Engineer: The target is a bacterial DUF4375 domain-containing protein, possibly just one domain of it, and the starting design is a 64-residue minibinder.

Target: MGFMRDIEILWDDLLEAFENPETALAYFLDRETGDIFAVPSDFDDDDFWREMEESEDRFLRIPGFDYDQERLLLHEFIRGLDNASLKGMLLRSFEGKKPYGRLDEILSFYPEEFDRYMAMKEELISDRARRWLEENDLFGAEEEDF

Starting design: MRRREFPSESKEEFREILRSLRETLTLTELLKLFAFYVRAEAQGREITPEEIERAVERIRSRRQ

This is the structural model for those sequences.
Amino acid sequence: MGFMRDIEILWDDLLEAFENPETALAYFLDRETGDIFAVPSDFDDDDFWREMEESEDRFLRIPGFDYDQERLLLHEFIRGLDNASLKGMLLRSFEGKKPYGRLDEILSFYPEEFDRYMAMKEELISDRARRWLEENDLFGAEEEDF
Amino acid sequence: MRRREFPSESKEEFREILRSLRETLTLTELLKLFAFYVRAEAQGREITPEEIERAVERIRSRRQ
């Protein structure tokens, strides 16, 4: 009989990884130590990436908050908006384009809605991180946050 | 004569140093060196080759 040993994972480091927009960095968790590493995703070394792939049981790729994730959050946010004028403006602005930068500009004039968007994003990222830990049998991070 | 280090060129120099050290670093050591580099870059610091070499020495001296 053996016991699975809890690994110390710092919650703030994990959240940073899940917030990663996936434009420049790839984040990995070392399953044996709980350490989190950021690596330039364009590092030009095929042997390195092969070694990481061969070690995926130990070095787990952390899924960030990429464009697809932000797009899903944005659609949910717009659907829940009470301000019909803002809702219509956002729908028109985002249907044919990638609105990532302009969302901040638009919402800067609607501080309460901006706060709600940021709260939704924070909750989504936290929920994804908790589910990811559970899916990978990584329970130590929740104990260390306390 | 010394070559001048520019911010945009420090990224390429880091990669060149990594290539020269690749065979002598374990995967964990390489990941620790990446973490050092990424953190410094996020702080807007210019990293010199000497700082990289010192980071490698620290990482190696604390094996496992």
């Amino acid at each position: 009989m053996g016991f699975m040993r809890d690994i110390e994972i710092l919650w703030d480091d994990l959240l940073e990884a899940f917030e990663n927009p996936e434009t420049a960095l790839a984040y990995f968790l070392d399953r044996e130590t709980g350490d989190i590493f950021a690596v330039p995703s364009d590092f030009d070394d095929d042997d390195f990436w092969r070694e990481m792939e061969e070690s995926e049981d130990r070095f787990l790729r952390i899924p960030g908050f990429d464009y697809d994730q932000e797009r899903l959050l944005l659609h949910e946010f717009i659907r829940g908006l009470d301000n019909a004028s803002l809702k219509g403006m956002l729908l028109r602005s985002f249907e044919g384009k990638k609105p990532y930068g302009r969302l901040d500009e638009i919402l800067s004039f609607y501080p309460e809605e901006f706060d709600r968007y940021m709260a939704m994003k924070e909750e989504l990222i936290s929920d994804r991180a908790r589910r990811w830990l559970e899916e990978n049998d990584l329970f130590g991070a929740e104990e260390e946050d306390f | 004569m010394r070559r001048r280090e520019f911010p945009s060129e420090s990224k390429e120099e880091f990669r060149e140093i990594l290539r020269s050290l690749r065979e002598t670093l374990t995967l964990t050591e390489l990941l620790k060196l990446f973490a050092f580099y990424v953190r410094a870059e996020a702080q807007g610091r210019e990293i010199t080759p000497e700082e990289i070499e010192r980071a490698v020495e620290r990482i190696r001296s604390r094996r496992q």

How does the binder sit?

Analyst: Every structure and binding outcome here is a computational prediction, not a laboratory measurement. The binder's second helix lies across a largely hydrophobic surface. Its Leu27, Leu30, Leu31, Lys32, Phe34 and Val38 together cover the target's Leu25, Phe37, Ala38, Val39, Pro40, Phe43, Phe48, Glu51, Met52 and Phe59. From the first helix, Leu18 rests on target Phe43, while Arg15 forms a salt bridge with target Asp42, and Arg22 with target Asp45 and Glu51.

Engineer: Each trial makes replacements in the incumbent, the best binder so far. What does Glu46→Pro do?

Analyst: Glu46 is in a loop, with no lasting contact with the target. The variant scores level with the starting design, which stays the incumbent. Proline makes no lasting contact either. Binder Tyr37 and Val38 pick up target Pro40, but with no evident benefit.

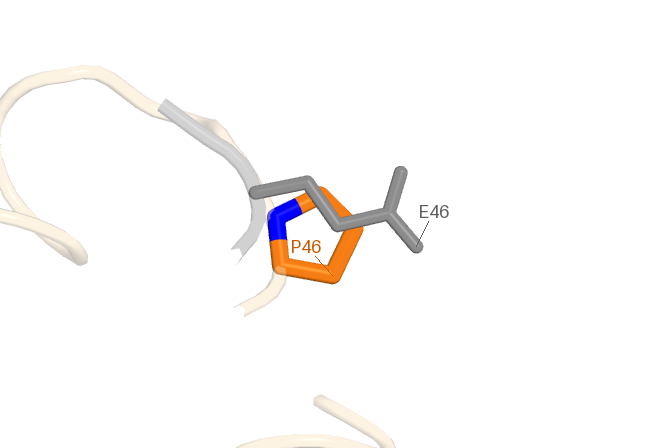
Glu46→Pro, with the old side chain gray and the new one orange; target residues, blue in these close-ups, are too distant to appear. Here and below, any dashes link polar atoms that lie close in one sampled model; the description keeps to bonds found in a majority of the models.

Engineer: What about Thr28→Val together with Leu31→His?

Analyst: Both are in the second helix. Thr28 grazes target Arg58 and Phe59, while Leu31 lies against target Phe37, Phe48, Met52 and Phe59. Predicted binding is much weaker, and no reliable binding arrangement emerges. A polar histidine in that hydrophobic cluster is a plausible cause, though neither replacement is tested alone.

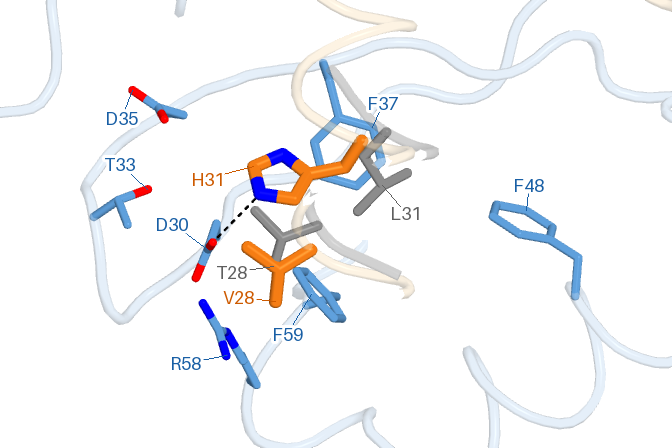
Thr28→Val and Leu31→His, with target residues including Phe37, Phe48, Arg58 and Phe59.

Engineer: And Arg3→Thr, near the amino terminus?

Analyst: Arg3 is a loop residue with no persistent hold on the target. Predicted binding is essentially unchanged, so the incumbent stays. Threonine also stays clear, which suggests this side chain matters little to the interface.

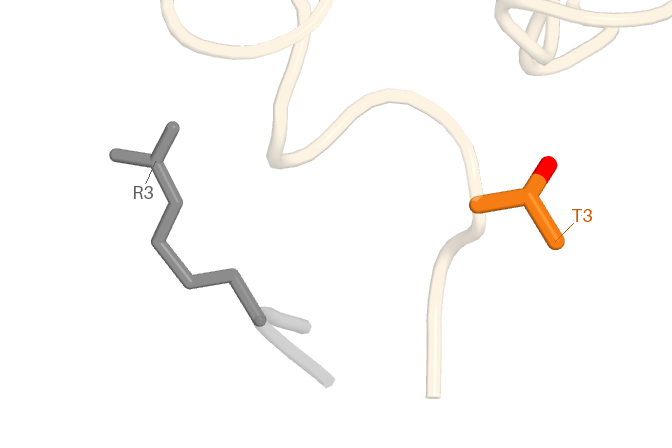
Arg3→Thr, with the old binder laid onto the new pose and no target residue near enough to draw.

Engineer: How does Leu30→Phe fare with Leu31→Trp?

Analyst: Leu30 touches target Phe48, and Leu31 sits among target Phe37, Phe48, Met52 and Phe59. The pair scores far below the incumbent and cannot be placed on the target with confidence. Both new residues are hydrophobic, so the trouble may be bulk: adjacent rigid rings could keep the helix from seating. Either or both could be responsible.

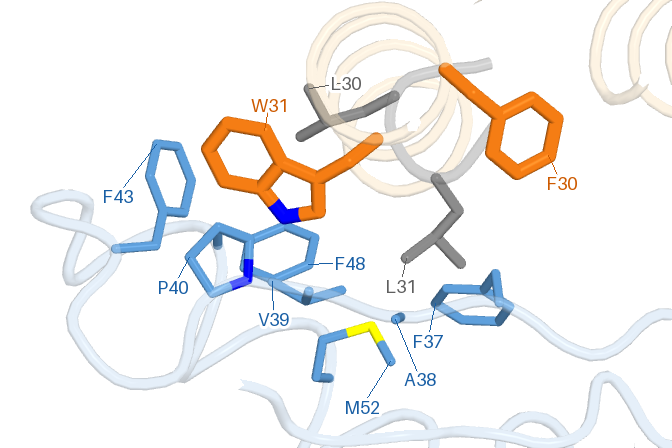
Leu30→Phe and Leu31→Trp, with target residues including Phe37, Phe43, Phe48 and Met52.

Engineer: What happens with Leu30→Arg and Val38→Leu?

Analyst: Leu30 leans on target Phe48, and Val38, farther along the helix, meets target Leu25 and Ala38. Predicted binding is much stronger, and this becomes the incumbent. Arg30 forms a salt bridge with target Glu51, and Leu38 lies against target Ala38 and Pro40. In the first helix, Arg15 gains contact with target Pro40, and Arg19 with target Phe43 and Asp45. A positive charge probably suits the patch's acidic rim, and leucine reaches farther than valine, but their shares cannot be separated.

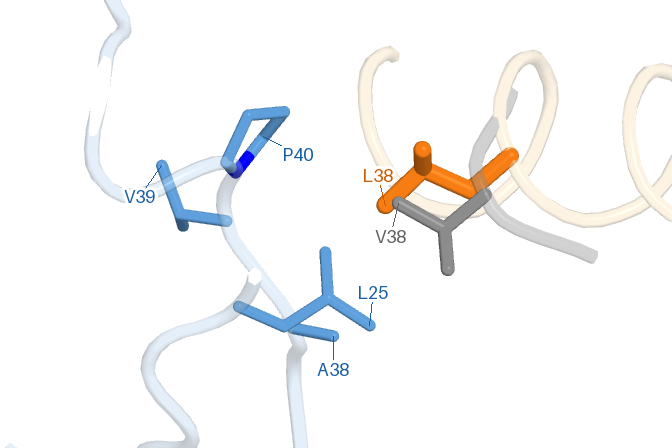
Val38→Leu, with target Leu25, Ala38, Val39 and Pro40.

Engineer: Turning to the first helix, what does Arg19→Phe do?

Analyst: Arg19 lies along target Phe43 and Asp45 and hydrogen-bonds to the backbone of target Asp44. The variant falls far below the incumbent. Phenylalanine only brushes Asp45. Binder Arg15 also loses target Pro40 and its salt bridge to Asp42, and Arg22 loses contact with target Asp47. The ring cannot donate arginine's hydrogen bond, which may loosen this helix from the target's acidic loop.

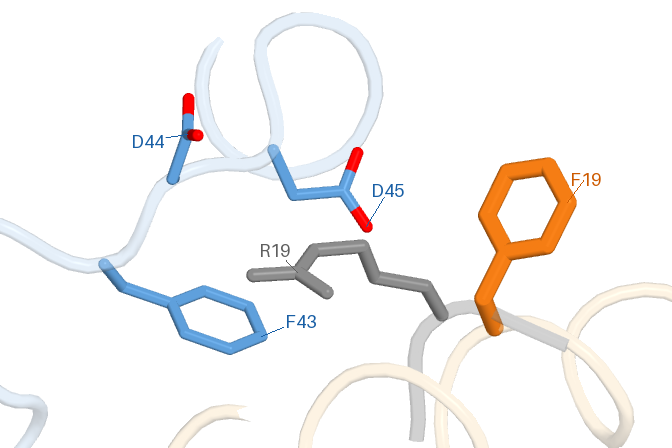
Arg19→Phe, with target Phe43, Asp44 and Asp45.

Engineer: And Arg19→Glu?

Analyst: This replaces the same arginine, with its contacts to target Phe43, Asp44 and Asp45. Predicted binding is again much weaker. Glutamate hardly reaches Asp45, and binder Arg15 lets go of target Pro40 and Asp42, although Lys11 now pairs with Asp42. Repulsion may contribute, but since neutral phenylalanine also fares badly, the likelier shared cause is losing arginine's reach, positive charge and hydrogen bond.

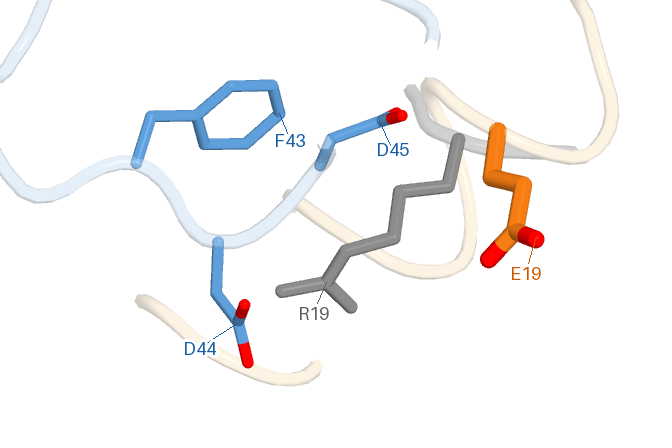
Arg19→Glu, with target Phe43, Asp44 and Asp45.

Engineer: What about Thr28→Leu?

Analyst: In the incumbent, Thr28 hydrogen-bonds to target Arg58. The variant scores above it and takes its place. Leu28 gives up that bond and settles against target Phe37 and Phe59. Covering those rings is probably worth more than a hydrogen bond for which water competes, and leucine also favors a helix more than threonine does.

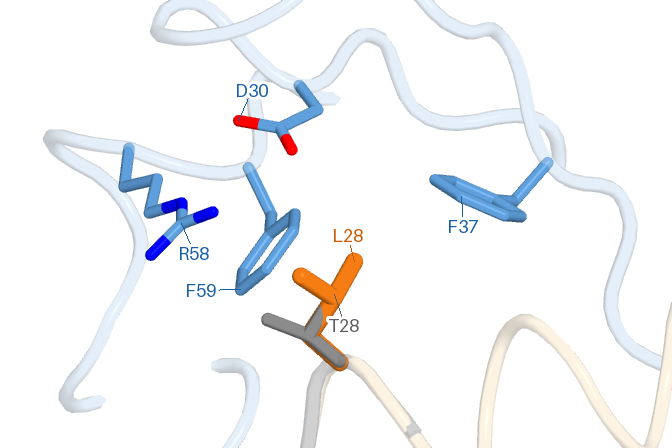
Thr28→Leu, with target Asp30, Phe37, Arg58 and Phe59.

Engineer: How does Leu18→Arg fare?

Analyst: Leu18, in the first helix, rests against target Phe43. Predicted binding is far weaker, with no dependable pose from which to read contacts. Although the target has many acidic residues, this position faces an aromatic ring, and a charge may be costly to bury there.

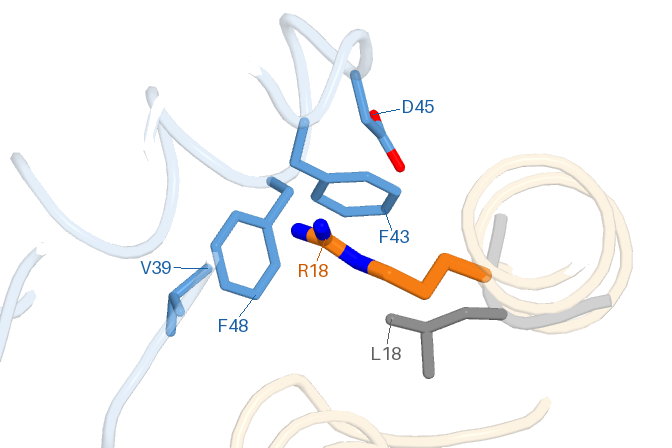
Leu18→Arg, with the variant laid onto the earlier design's pose beside target Val39, Phe43, Asp45 and Phe48.

Engineer: And Arg15→Phe?

Analyst: Arg15 touches target Pro40 and Phe43 and makes a salt bridge with target Asp42. Predicted binding is stronger, so this is the new incumbent. Phe15 lies against all of those residues without the salt bridge, and binder Leu38 adds contact with target Leu25. Aromatic rings pack well against proline and phenylalanine, which seems to outweigh the lost charge pair. Unlike position 19, this spot apparently rewards a nonpolar surface.

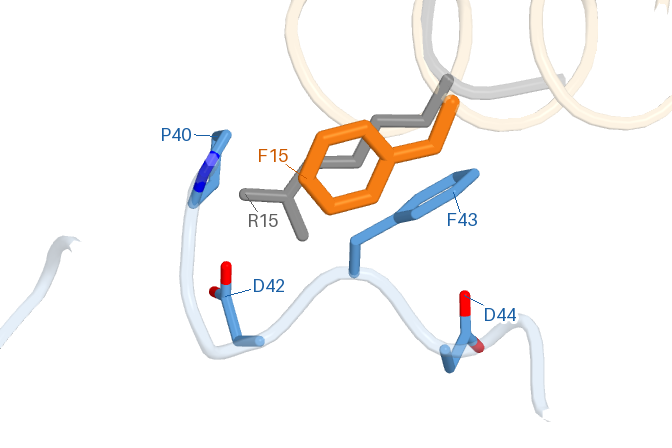
Arg15→Phe, with target Pro40, Asp42, Phe43 and Asp44.

Engineer: What does Leu18→Val do?

Analyst: Leu18 still has target Phe43 as its partner. The variant scores about the same as the incumbent and is not carried forward. Valine keeps that contact, so a somewhat smaller hydrophobic side chain appears sufficient.

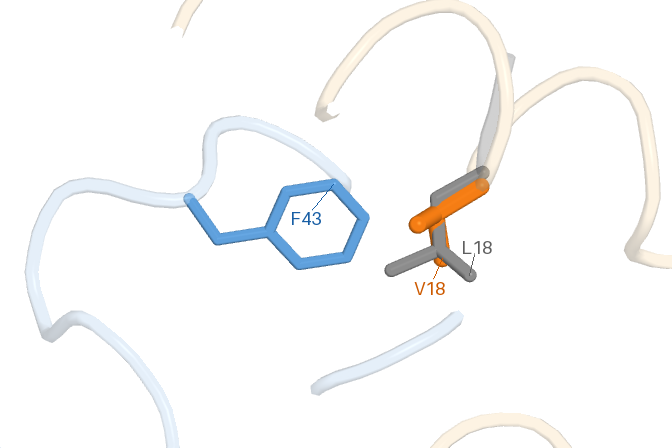
Leu18→Val, with target Phe43.

Engineer: And Leu18→Glu?

Analyst: Here the leucine against target Phe43 gives way to an acid. The result scores far below the incumbent. Glu18 still touches Phe43, but binder Arg30 loses its salt bridge with target Glu51. As arginine also does badly at position 18, the likely problem is a charge of either sign in a nonpolar spot.

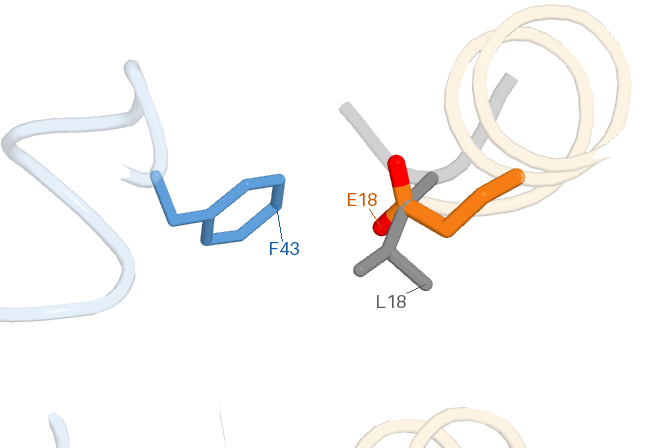
Leu18→Glu, with target Phe43.

Engineer: What about Pro49→Asp?

Analyst: Pro49 is in the third helix and has no sustained contact with the target. Predicted binding hardly moves, and the incumbent stands. Aspartate is likewise off the interface, presumably too distant for its charge to matter.

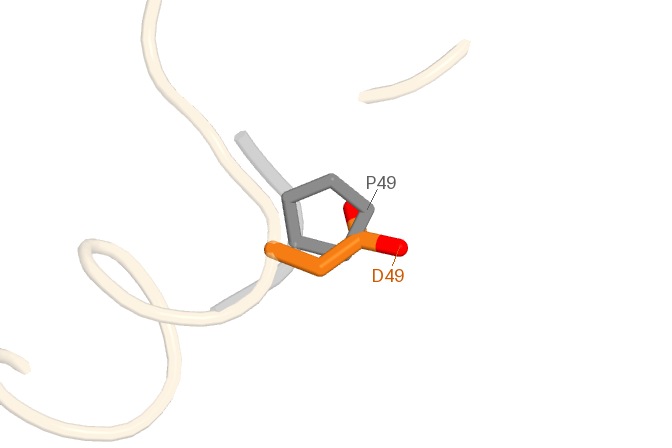
Pro49→Asp, with no target residue close enough to show.

Engineer: How do Phe15→Lys and Phe34→Tyr do together?

Analyst: Phe15 covers target Pro40, Asp42 and Phe43, while Phe34, in the second helix, sits among target Val39, Pro40, Phe43 and Phe48. Predicted binding is much weaker. Lys15 retains only Phe43, whereas Tyr34 keeps the old contacts and adds a hydrogen bond to target Asp45. Binder Leu18 and Arg19 lose Phe43, and Arg19 loses a salt bridge with target Asp44. Binder Lys11 and Phe14 now meet Phe43, and Tyr37 meets Pro40. The first helix seems to sit differently, whether from the lost ring, the added hydroxyl or both.

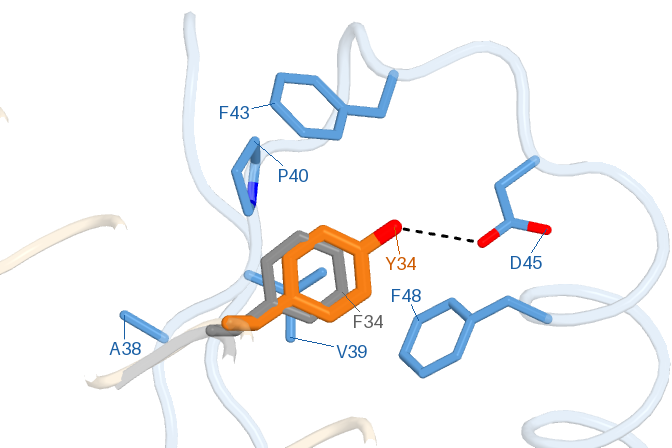
Phe34→Tyr, with target residues including Val39, Pro40, Phe43, Asp45 and Phe48.

Engineer: And Glu41→Met?

Analyst: Glu41 lies late in the second helix, without a stable target contact. The variant scores on a par with the incumbent, which is kept. Methionine finds no partner either, so its hydrophobic surface probably has nothing on the target to cover.

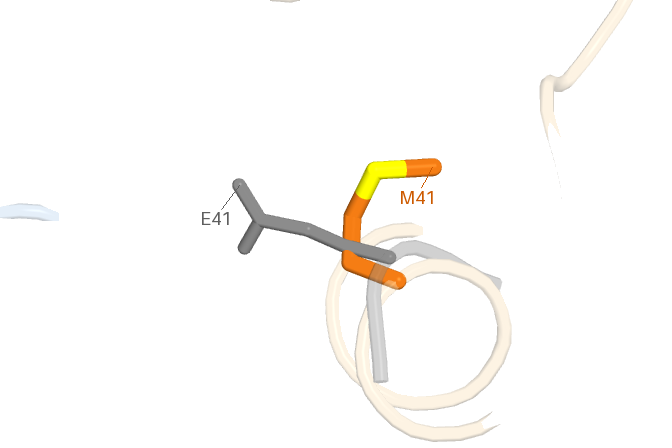
Glu41→Met, with no target residue in drawing range.

Engineer: What happens with Leu31→Met and Lys32→Tyr?

Analyst: Leu31 currently touches target Phe37, Met52 and Phe59, and Lys32 lies along Phe37. This pair scores far below the incumbent. The binder shifts on the target: Met31 now meets target Phe37, Ala38, Val39, Pro40, Phe43 and Phe48, Tyr32 moves to Phe43, and Arg19 loses its salt bridge with target Asp44. The new contacts apparently fail to make up for the original fit, and it is unclear which replacement drives the move.

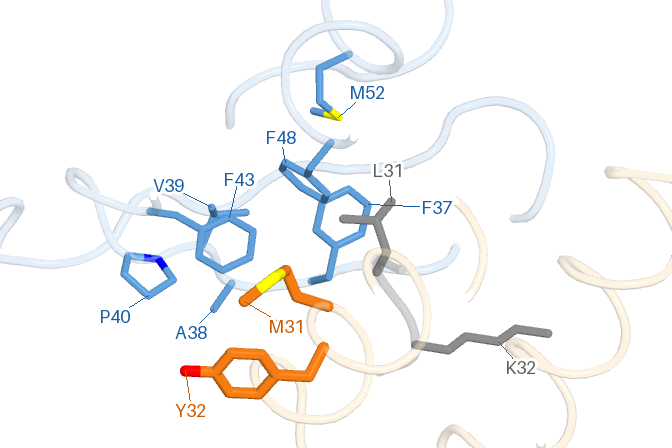
Leu31→Met and Lys32→Tyr, with target residues including Phe37, Pro40, Phe43, Phe48 and Met52.

Engineer: What about Lys32→Arg alone?

Analyst: Lys32 rests on target Phe37. Predicted binding is about the same, leaving the incumbent in place. Arginine lies on the same ring, and the two long, positive side chains seem interchangeable here.

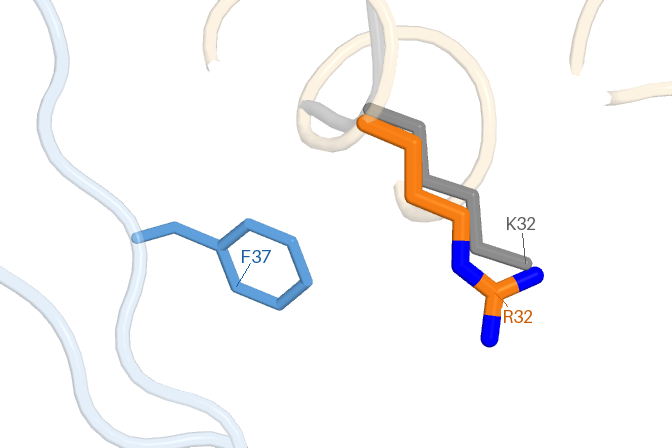
Lys32→Arg, with target Phe37.

Engineer: And Phe15→Tyr with Leu27→Lys?

Analyst: Phe15 contacts target Pro40, Asp42 and Phe43. Leu27, early in the second helix, nestles among target Phe48, Glu51, Met52 and Phe59. The variant lands far below the incumbent, and its placement on the target is uncertain. Putting lysine in a mostly hydrophobic site is the more drastic change, even with Glu51 nearby, but a cost from tyrosine's hydroxyl cannot be excluded.

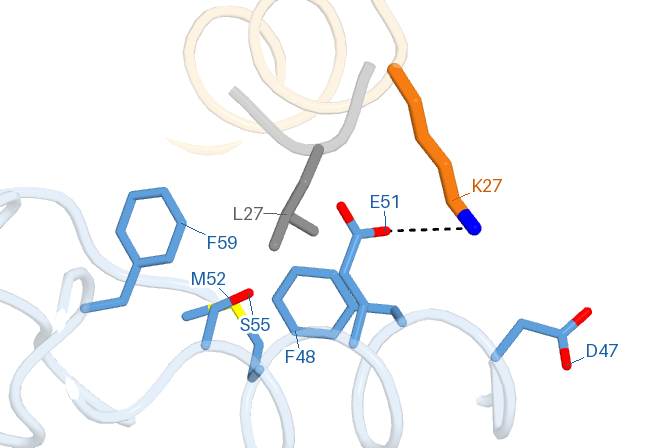
Leu27→Lys, with target residues including Phe48, Glu51, Met52 and Phe59.

Engineer: What does Leu18→Lys do?

Analyst: It replaces the leucine facing target Phe43. Predicted binding is far weaker. Lys18 still touches that ring, so the contacts alone do not explain the drop. With arginine and glutamate also costly and valine tolerated, the best inference is that this position needs to stay nonpolar.

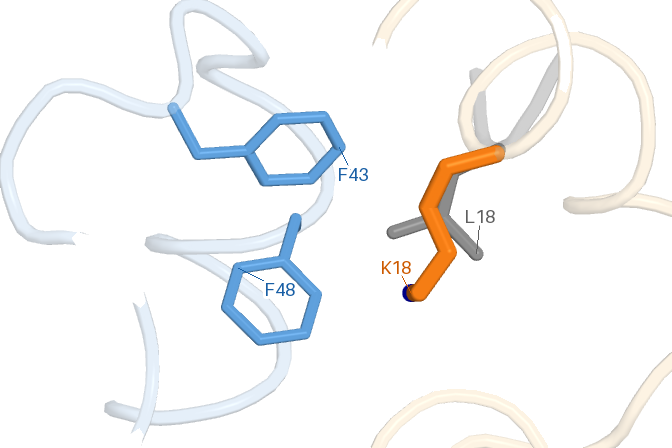
Leu18→Lys, with target Phe43 and Phe48.

Engineer: Which design is best overall?

Analyst: The one carrying Leu30→Arg, Val38→Leu, Thr28→Leu and Arg15→Phe. It scores far above the starting design, and its interface is predicted with confidence.

Final design: MRRREFPSESKEEFFEILRSLRETLTLLERLKLFAFYLRAEAQGREITPEEIERAVERIRSRRQ

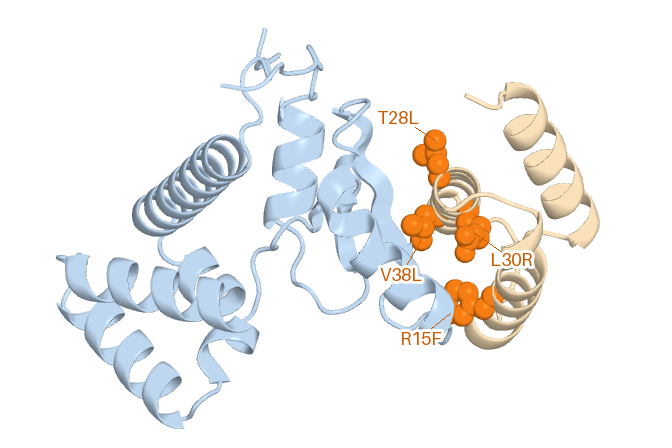
The whole final complex, with the target pale blue, the binder pale orange and the side chains that differ from the start as orange spheres.

Engineer: So what does this target want from a binder?

Analyst: The predictions favor a hydrophobic center with positive charges at its edge. On the binder's second helix, leucines at 27, 28 and 31 together cover target Phe37, Phe48, Met52 and Phe59, while Phe34 and Leu38 extend the packing toward target Pro40 and Leu25. On the first helix, they favor phenylalanine at 15, against target Pro40 and Phe43, and leucine or valine at 18.

At the edge, they favor arginine at binder position 19, reaching target Asp44. Binder Arg30 pairs with target Glu51, though its benefit is seen only together with Leu38. Binder Lys11 and Arg22 pair with target Asp42 and Asp47, and either lysine or arginine serves at 32.

The predictions argue most clearly against a charge at binder position 18 and against trading away Arg19. Changes to Leu27, Leu31 and Phe34 also look risky, although that evidence comes only from paired replacements. Those tried off the interface, at 3, 41, 46 and 49, leave predicted binding about where it is.